# A minibinder for a Paeniglutamicibacter Hpt domain

The target is an Hpt domain-containing protein from Paeniglutamicibacter.

Target sequence: MHTPPTAPLMGLTDTMAGVAREDSPMPTLPSPNGQPLVDFAVLRELEQQVDDPSIVVGFVHDFVDLWESRYERLAQALDPLDPDTALDALISIRTAAAMAGAVRLAGDARELGEAVKRGDEAEAVDLLPGLEVCGRQTLLELQERYPKPKEQG

Starting binder: DASKDFDRLFGILNKMVDKNQMNKDFAKNLLVLTREYREFIKSSGGPESDFTEEDLEDLAKKLEKKLQ

Backbone model:
């Protein structure tokens, strides 16, 4: 696929498919099952686990800086479906999300990965817009809530 | 560039997991992911990673200890 494909319809213009931001805050919900968008206790624990908390600060900055690349690699691997590349991209997203406490993003990425494992390309493509929205919301939350170095005293 | 993305994350994980106690839910999630990646590398026949299957197994064992 070296030709720039007719921009895969990746749903770039399909913004209303339940991923609309303003009227559908549901994806981020501190829902009854208690899943916030980001559980900042996770990052706080990581800071306490390392000798140099700046490692965690750097990780969060990289999370923000690399999201677009992570998403684009995944999206390109779904059109046409390249299962190995898609799963690799998804494992990277899931691992970064788990480390950041981004519980919703990790769950979305796991669900999409299960579709890829089943070879269900249509389902994987259908799930992609929700994952993209969740990832951008995660970025904003991290940028708003975790930009500062954590001090202990 | 995301091409070495998992390697970057893995390096951070190795630094974190060697030190202290870790939240068990966090360790469980990372253990699942580490094992999935190792199985993925085994099945695909060739890693894009700078980390070996042995490195991933070592991380998995360290994470297993956090769960005990």

The structures and binding effects described here may be plausible, but all are computed and none is measured.

## The two binder helices

Leu33Trp with Tyr37Glu appears, in the predictions, to impair binding. In the starting design, our first lead, these helix 2 residues rest on the target, Leu33 against Arg94 and Thr95, and Tyr37 against Ile91. The variant has no reliable docked structure. Tryptophan may be too bulky, or glutamate a poor cover for isoleucine, but we cannot separate the two.

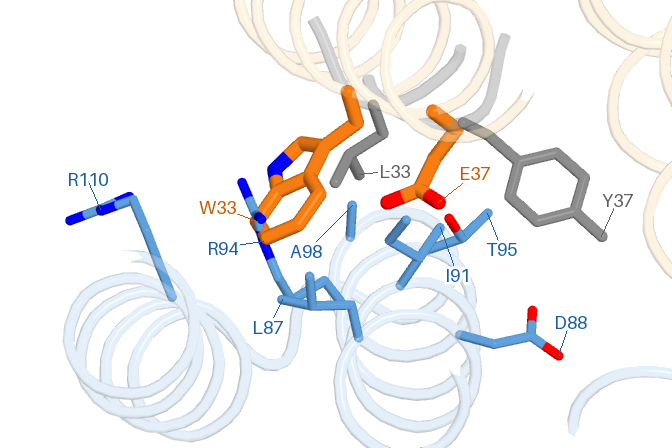
Leu33Trp and Tyr37Glu overlaid on the earlier pose near target Ile91, Arg94 and Thr95, with old side chains gray, new ones orange and target residues blue. Each close-up shows one of several predicted models, with close polar atoms joined by dashes; the text counts only contacts that most of the models share.

Versus the current lead, the Arg8Glu variant is predicted to be a much weaker binder. Arg8, on helix 1, lies against the target's Leu66, and with glutamate there the binder finds no convincing placement. Target Asp62 is close by, so I suspect the reversed charge is repelled.

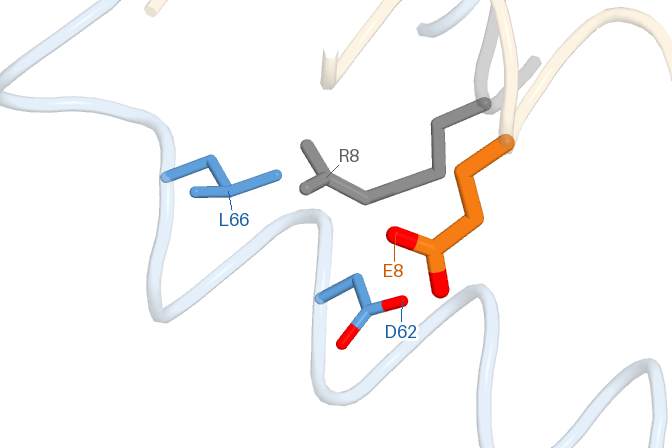
Arg8Glu overlaid on the earlier pose, beside target Asp62 and Leu66.

## The connecting loop and the Arg94 contact

If we make Asn20Leu in the loop between the helices, predicted binding stays about flat. Asparagine touches the target's Gln49, and leucine reaches Leu46 as well. Elsewhere, binder Arg8 gains a salt bridge to target Asp62, while binder Leu13 loses target Met99. The changes may simply cancel, and Asn20 stays.

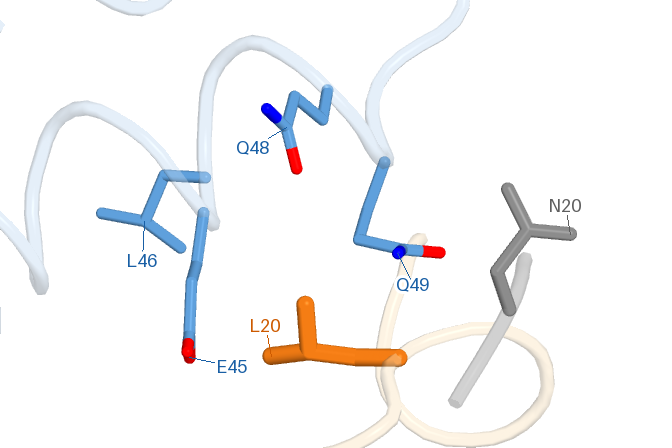
Asn20Leu beside target Leu46 and Gln49.

Glu36Tyr appears to impair modelled binding severely. Glu36, on helix 2, forms a salt bridge with the target's Arg94, which a neutral ring cannot reproduce. The variant cannot be docked with confidence, which suggests that this charge pair helps position the helix.

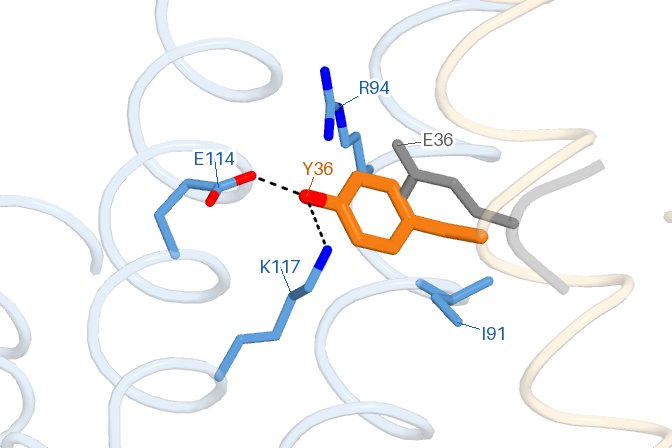
Glu36Tyr near target Arg94 and Lys117.

Versus the current lead, the Asn23Pro variant is predicted to be a far stronger binder. Asn23, in the loop just before helix 2, has no lasting contact, whereas proline settles against the target's Glu45, Leu46 and Gln49. Its ring offers a compact nonpolar surface and probably stiffens the turn too.

The rest of the binder adjusts. Ala2 and Phe6 gain backbone hydrogen bonds with target Arg73 and Ser92, respectively, and Met16 moves from target Leu46 to Phe59. Binder Lys19 loses its salt bridge to Asp51, and binder Phe26 leaves Val42. This variant becomes the current lead.

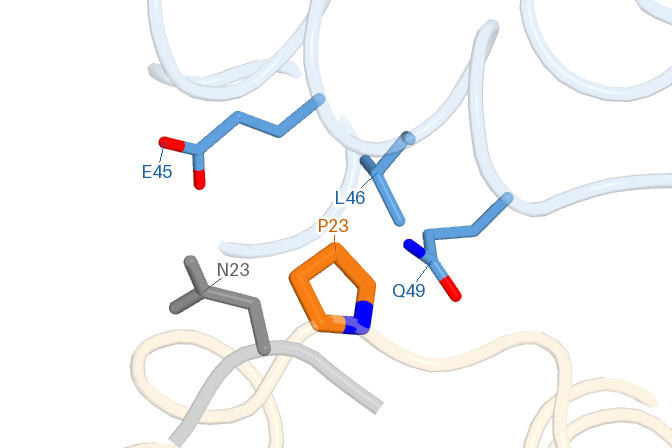
Asn23Pro against target Glu45, Leu46 and Gln49, with the old binder overlaid on the new pose.

## The middle of helix 1

If Leu9Pro is introduced, binding is expected to hold roughly level. Leucine lies across the target's Ser92, Thr95 and Met99, and proline keeps only Met99. The binder's N-terminal end also loses contacts, although its Gln21 picks up target Asp51. Since proline usually disturbs a helix, this tolerance is surprising, and the contacts do not explain it. We keep Leu9.

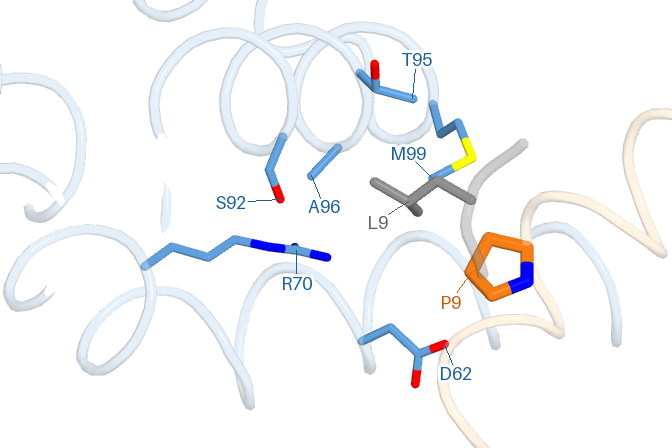
Leu9Pro near target Ser92, Thr95 and Met99.

Arg8Ala with Leu13Gly appears to impair predicted binding badly. In the current lead, Arg8 pairs with the target's Asp62, despite the like charge of target Arg70 nearby, and Leu13 leans on Met99. Neither small residue holds a contact, and the binder shifts, losing the backbone hydrogen bonds at Ala2 and Phe6. The missing charge, the missing packing and glycine's flexibility could all contribute.

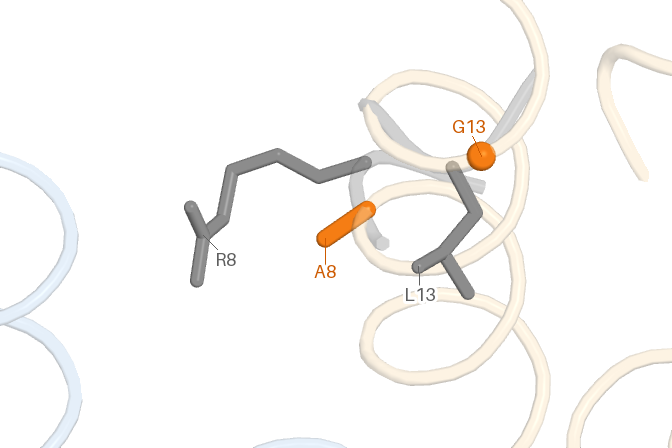
Arg8Ala and Leu13Gly, with the old binder overlaid on the new pose and no target residue near enough to draw.

Versus the current lead, the Asp7Lys variant is computed to bind much more weakly. Neither side chain makes a persistent contact, yet the binder moves, again losing those backbone hydrogen bonds, and its Phe6 leaves target Ile91. No direct contact accounts for this. Perhaps the charge reversal unsettles helix 1, since acids are generally favorable near a helix's N-terminus.

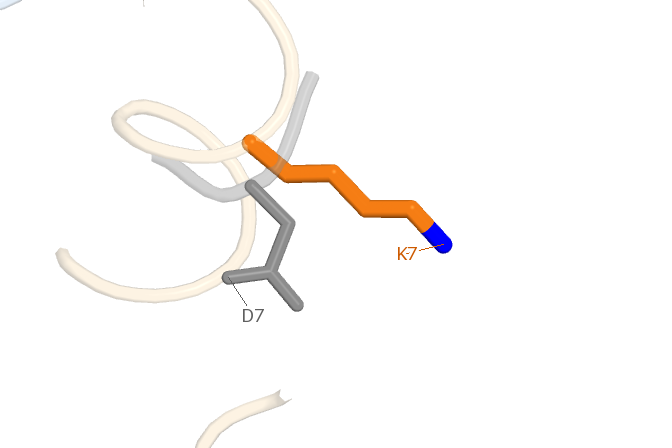
Asp7Lys, with the old binder overlaid on the new pose and no target residue within drawing range.

## Along the target helix from Asp84 to Met99

If Glu36Gln and Tyr37Asp are made together, predicted binding drops sharply. In the current lead, Glu36 bridges to the target's Arg94 and Lys117, while Tyr37 covers Ile91 and hydrogen-bonds to Asp88. The variant yields no trustworthy pose. Glutamine gives up the charge, and aspartate trades a ring for an acid near target Asp88, so either could be responsible.

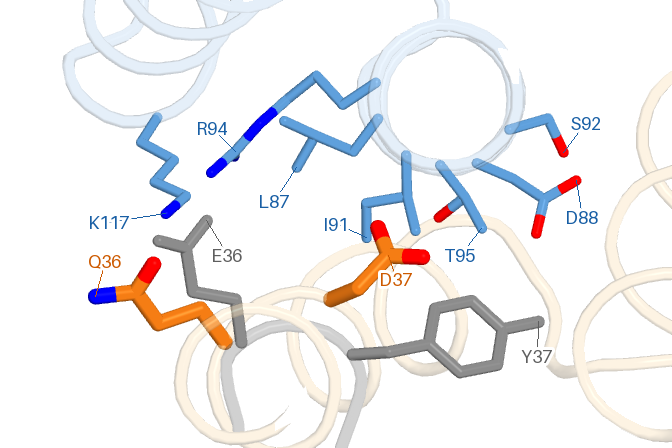
Glu36Gln and Tyr37Asp overlaid on the earlier pose, near target Asp88, Ile91, Arg94 and Lys117.

Phe6Thr appears to improve modelled binding. On helix 1, phenylalanine sits against the target's Ile91 and Thr95. Threonine retains Ile91 and the backbone hydrogen bond with Ser92, and adds hydrogen bonds to Ser92 and to both the side chain and backbone of Asp88. A small hydroxyl-bearing residue seems to suit this partly polar patch, even though binder Tyr37 and Pro47 lose their contacts with Asp88. We carry Thr6 forward.

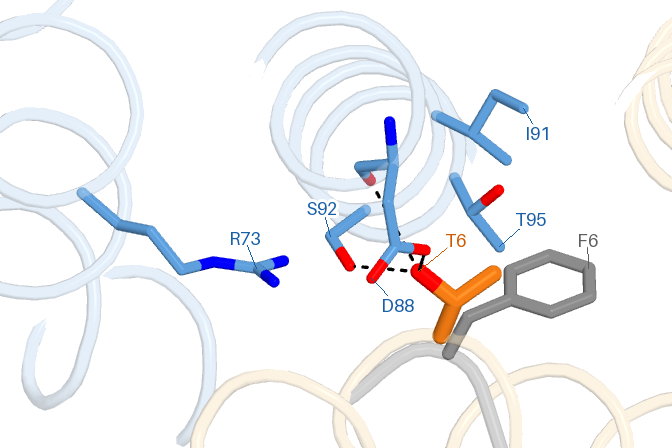
Phe6Thr among target Asp88, Ile91, Ser92 and Thr95.

Versus the current lead, the variant with Leu9His and Phe40Arg is predicted to be the stronger binder. His9 keeps leucine's packing on the target's Thr95, Ala96 and Met99, gives up Ser92 and adds a hydrogen bond to Asp62. On helix 2, Arg40 lies along target Asp84, Leu87 and Ile91 as phenylalanine did, but also forms salt bridges with Asp84 and Asp88 and hydrogen-bonds to the Asp84 backbone.

Both replacements thus combine packing with a polar group that meets an acid, though we cannot apportion the gain. Meanwhile, binder Thr6 loses its hydrogen bonds to Asp88 and binder Ala2 its bond to Arg73, while Ala2 and Pro47 come to rest on Asp88. The pair joins the current lead.

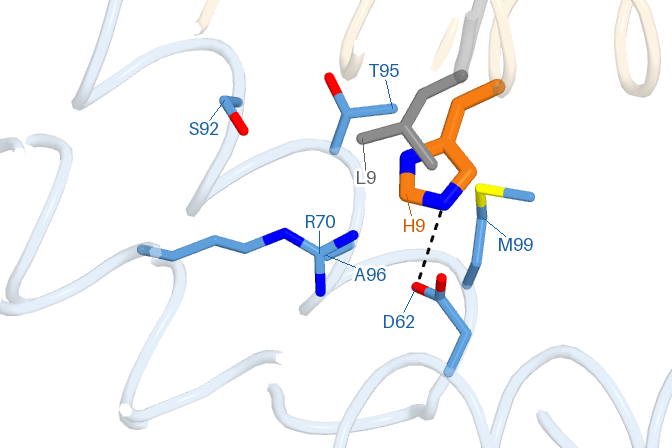
Leu9His beside target Asp62, Thr95, Ala96 and Met99.

## The binder residues around Asp88 and Ile91

If we apply Ala2Asn and Leu13His, binding is expected to go down. Ala2 touches the target's Arg73 and Asp88, while Asn2 hydrogen-bonds to Arg73 and touches Asp88 and Ala89. His13 still meets target Met99, but binder Met16 loses Phe59. A polar ring may be a poorer partner for methionine than leucine is, although neither replacement is tested alone.

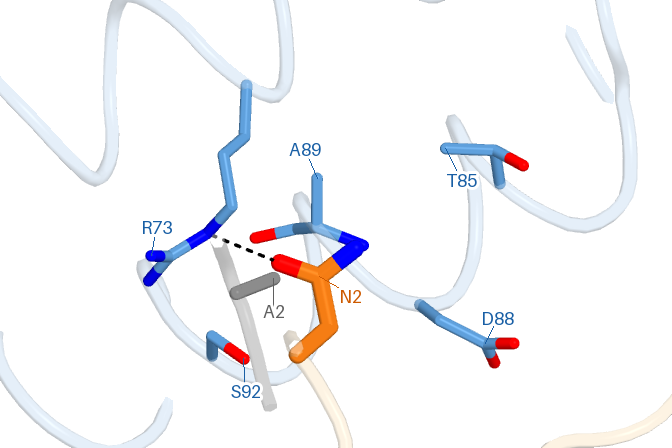
Ala2Asn near target Arg73, Asp88 and Ala89.

Arg40Lys appears to impair predicted binding. Lysine lies along the same stretch of the target, but loses the salt bridges to Asp84 and Asp88 and the backbone hydrogen bond. Binder Ala2 and Pro47 also leave Asp88. Positive charge alone seems insufficient, and arginine's broad guanidinium group is probably what lets it engage both acids.

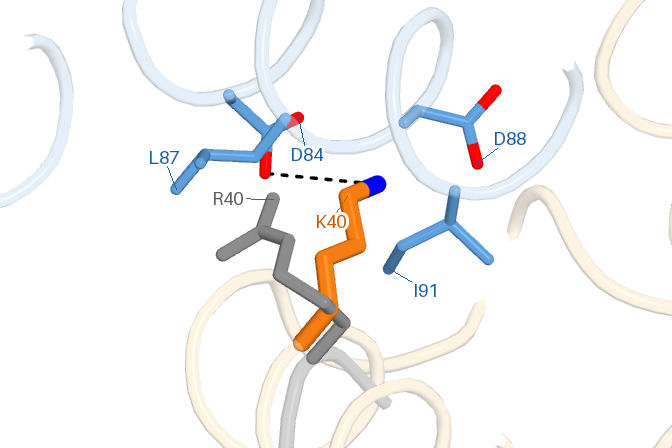
Arg40Lys beside target Asp84, Leu87, Asp88 and Ile91.

Versus the current lead, the Ala2Ser variant is predicted to bind about equally well. Serine keeps the contact with target Asp88, drops the one with Arg73 and gains no hydrogen bond. This end of helix 1 seems to accept either small residue, and Ala2 stays.

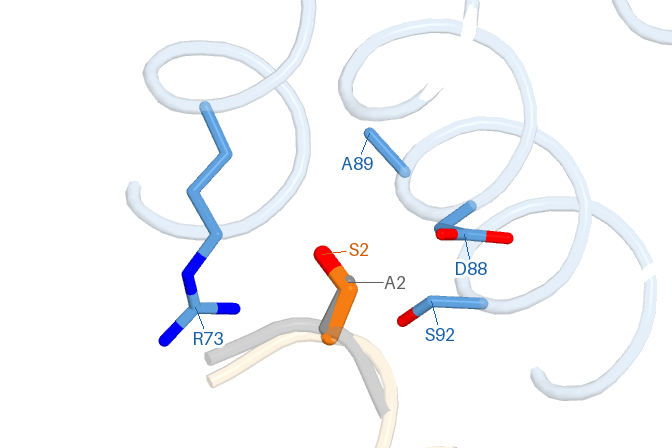
Ala2Ser near target Arg73 and Asp88.

If Thr6Val and Phe10Tyr are introduced, computed binding falls steeply. By now Thr6 only grazes the target's Asp88, Ile91 and Ser92, and valine rests on Ser92. Tyr10 meets target Thr95 just as phenylalanine does. Binder Asp5 loses its hydrogen bond to Ser92, and binder Ala2 leaves Asp88. Removing one hydroxyl or adding the other may unseat helix 1, but these modest changes hardly explain so large an effect.

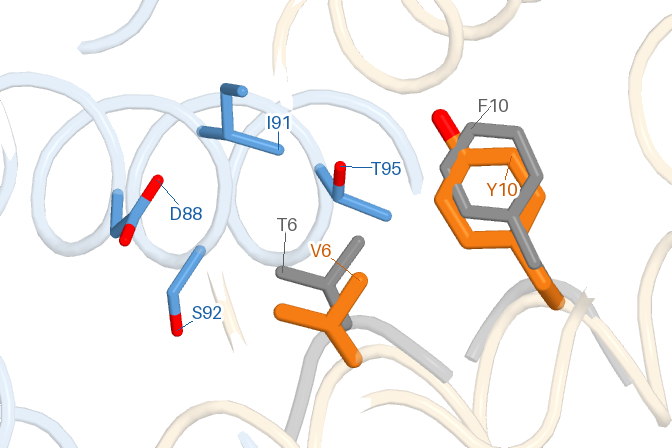
Thr6Val and Phe10Tyr near target Asp88, Ile91, Ser92 and Thr95.

Tyr37Phe with Arg40Ile appears to weaken modelled binding. Phe37 covers the target's Ile91 as tyrosine does. Ile40 touches target Leu87, Asp88 and Ile91, but loses Asp84 and all of arginine's polar interactions. The lysine result makes position 40 the likelier cause, though a role for the tyrosine hydroxyl remains possible.

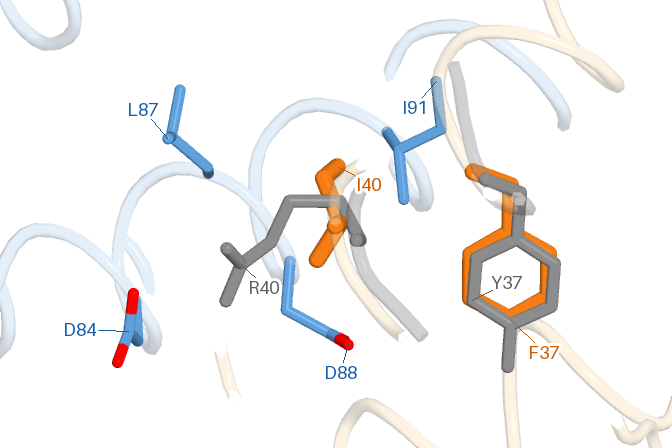
Tyr37Phe and Arg40Ile facing target Asp84, Leu87, Asp88 and Ile91.

## What the target wants from a binder

The best design carries Phe6Thr, Leu9His, Asn23Pro and Phe40Arg. It is predicted to bind far better than the starting design, with a confidently modelled interface.

Final binder: DASKDTDRHFGILNKMVDKNQMPKDFAKNLLVLTREYRERIKSSGGPESDFTEEDLEDLAKKLEKKLQ

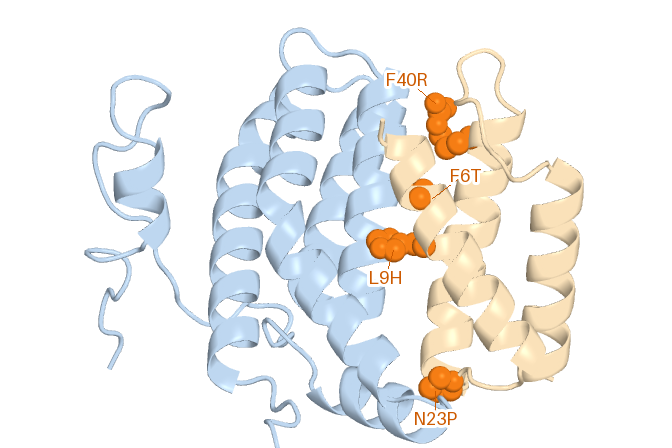
The final complex, with the target pale blue, the binder pale orange and the side chains that differ from the start as orange spheres.

The predictions favor nonpolar packing bordered by well-matched charges. In the binder's loop, they favor proline at 23, against target Glu45, Leu46 and Gln49. On helix 2, they favor glutamate at 36 for target Arg94 and Lys117, and arginine at 40 for Asp84 and Asp88. An aromatic ring at 37 over Ile91 and leucine at 33 against Arg94 also look worth keeping, though they are only changed in pairs.

On helix 1, the models prefer threonine to phenylalanine at 6, near target Ser92, and arginine at 8, facing Asp62. Histidine at 9 can both pack and reach Asp62, although its own contribution is unresolved. Binder Ile12 and Met16 cover target Phe59, and binder Leu13 and Phe26 cover Met99. Positions 2 and 20 allow some latitude.

The predictions argue against reversing the charge at 7 or 8, removing the acid at 36 and substituting lysine for Arg40. Less certainly, they discourage acids at 37, small or polar residues at 13 and the Val6 and Tyr10 combination. They also advise care away from the contacts, since Asp7 has no steady partner on the target and still appears to matter.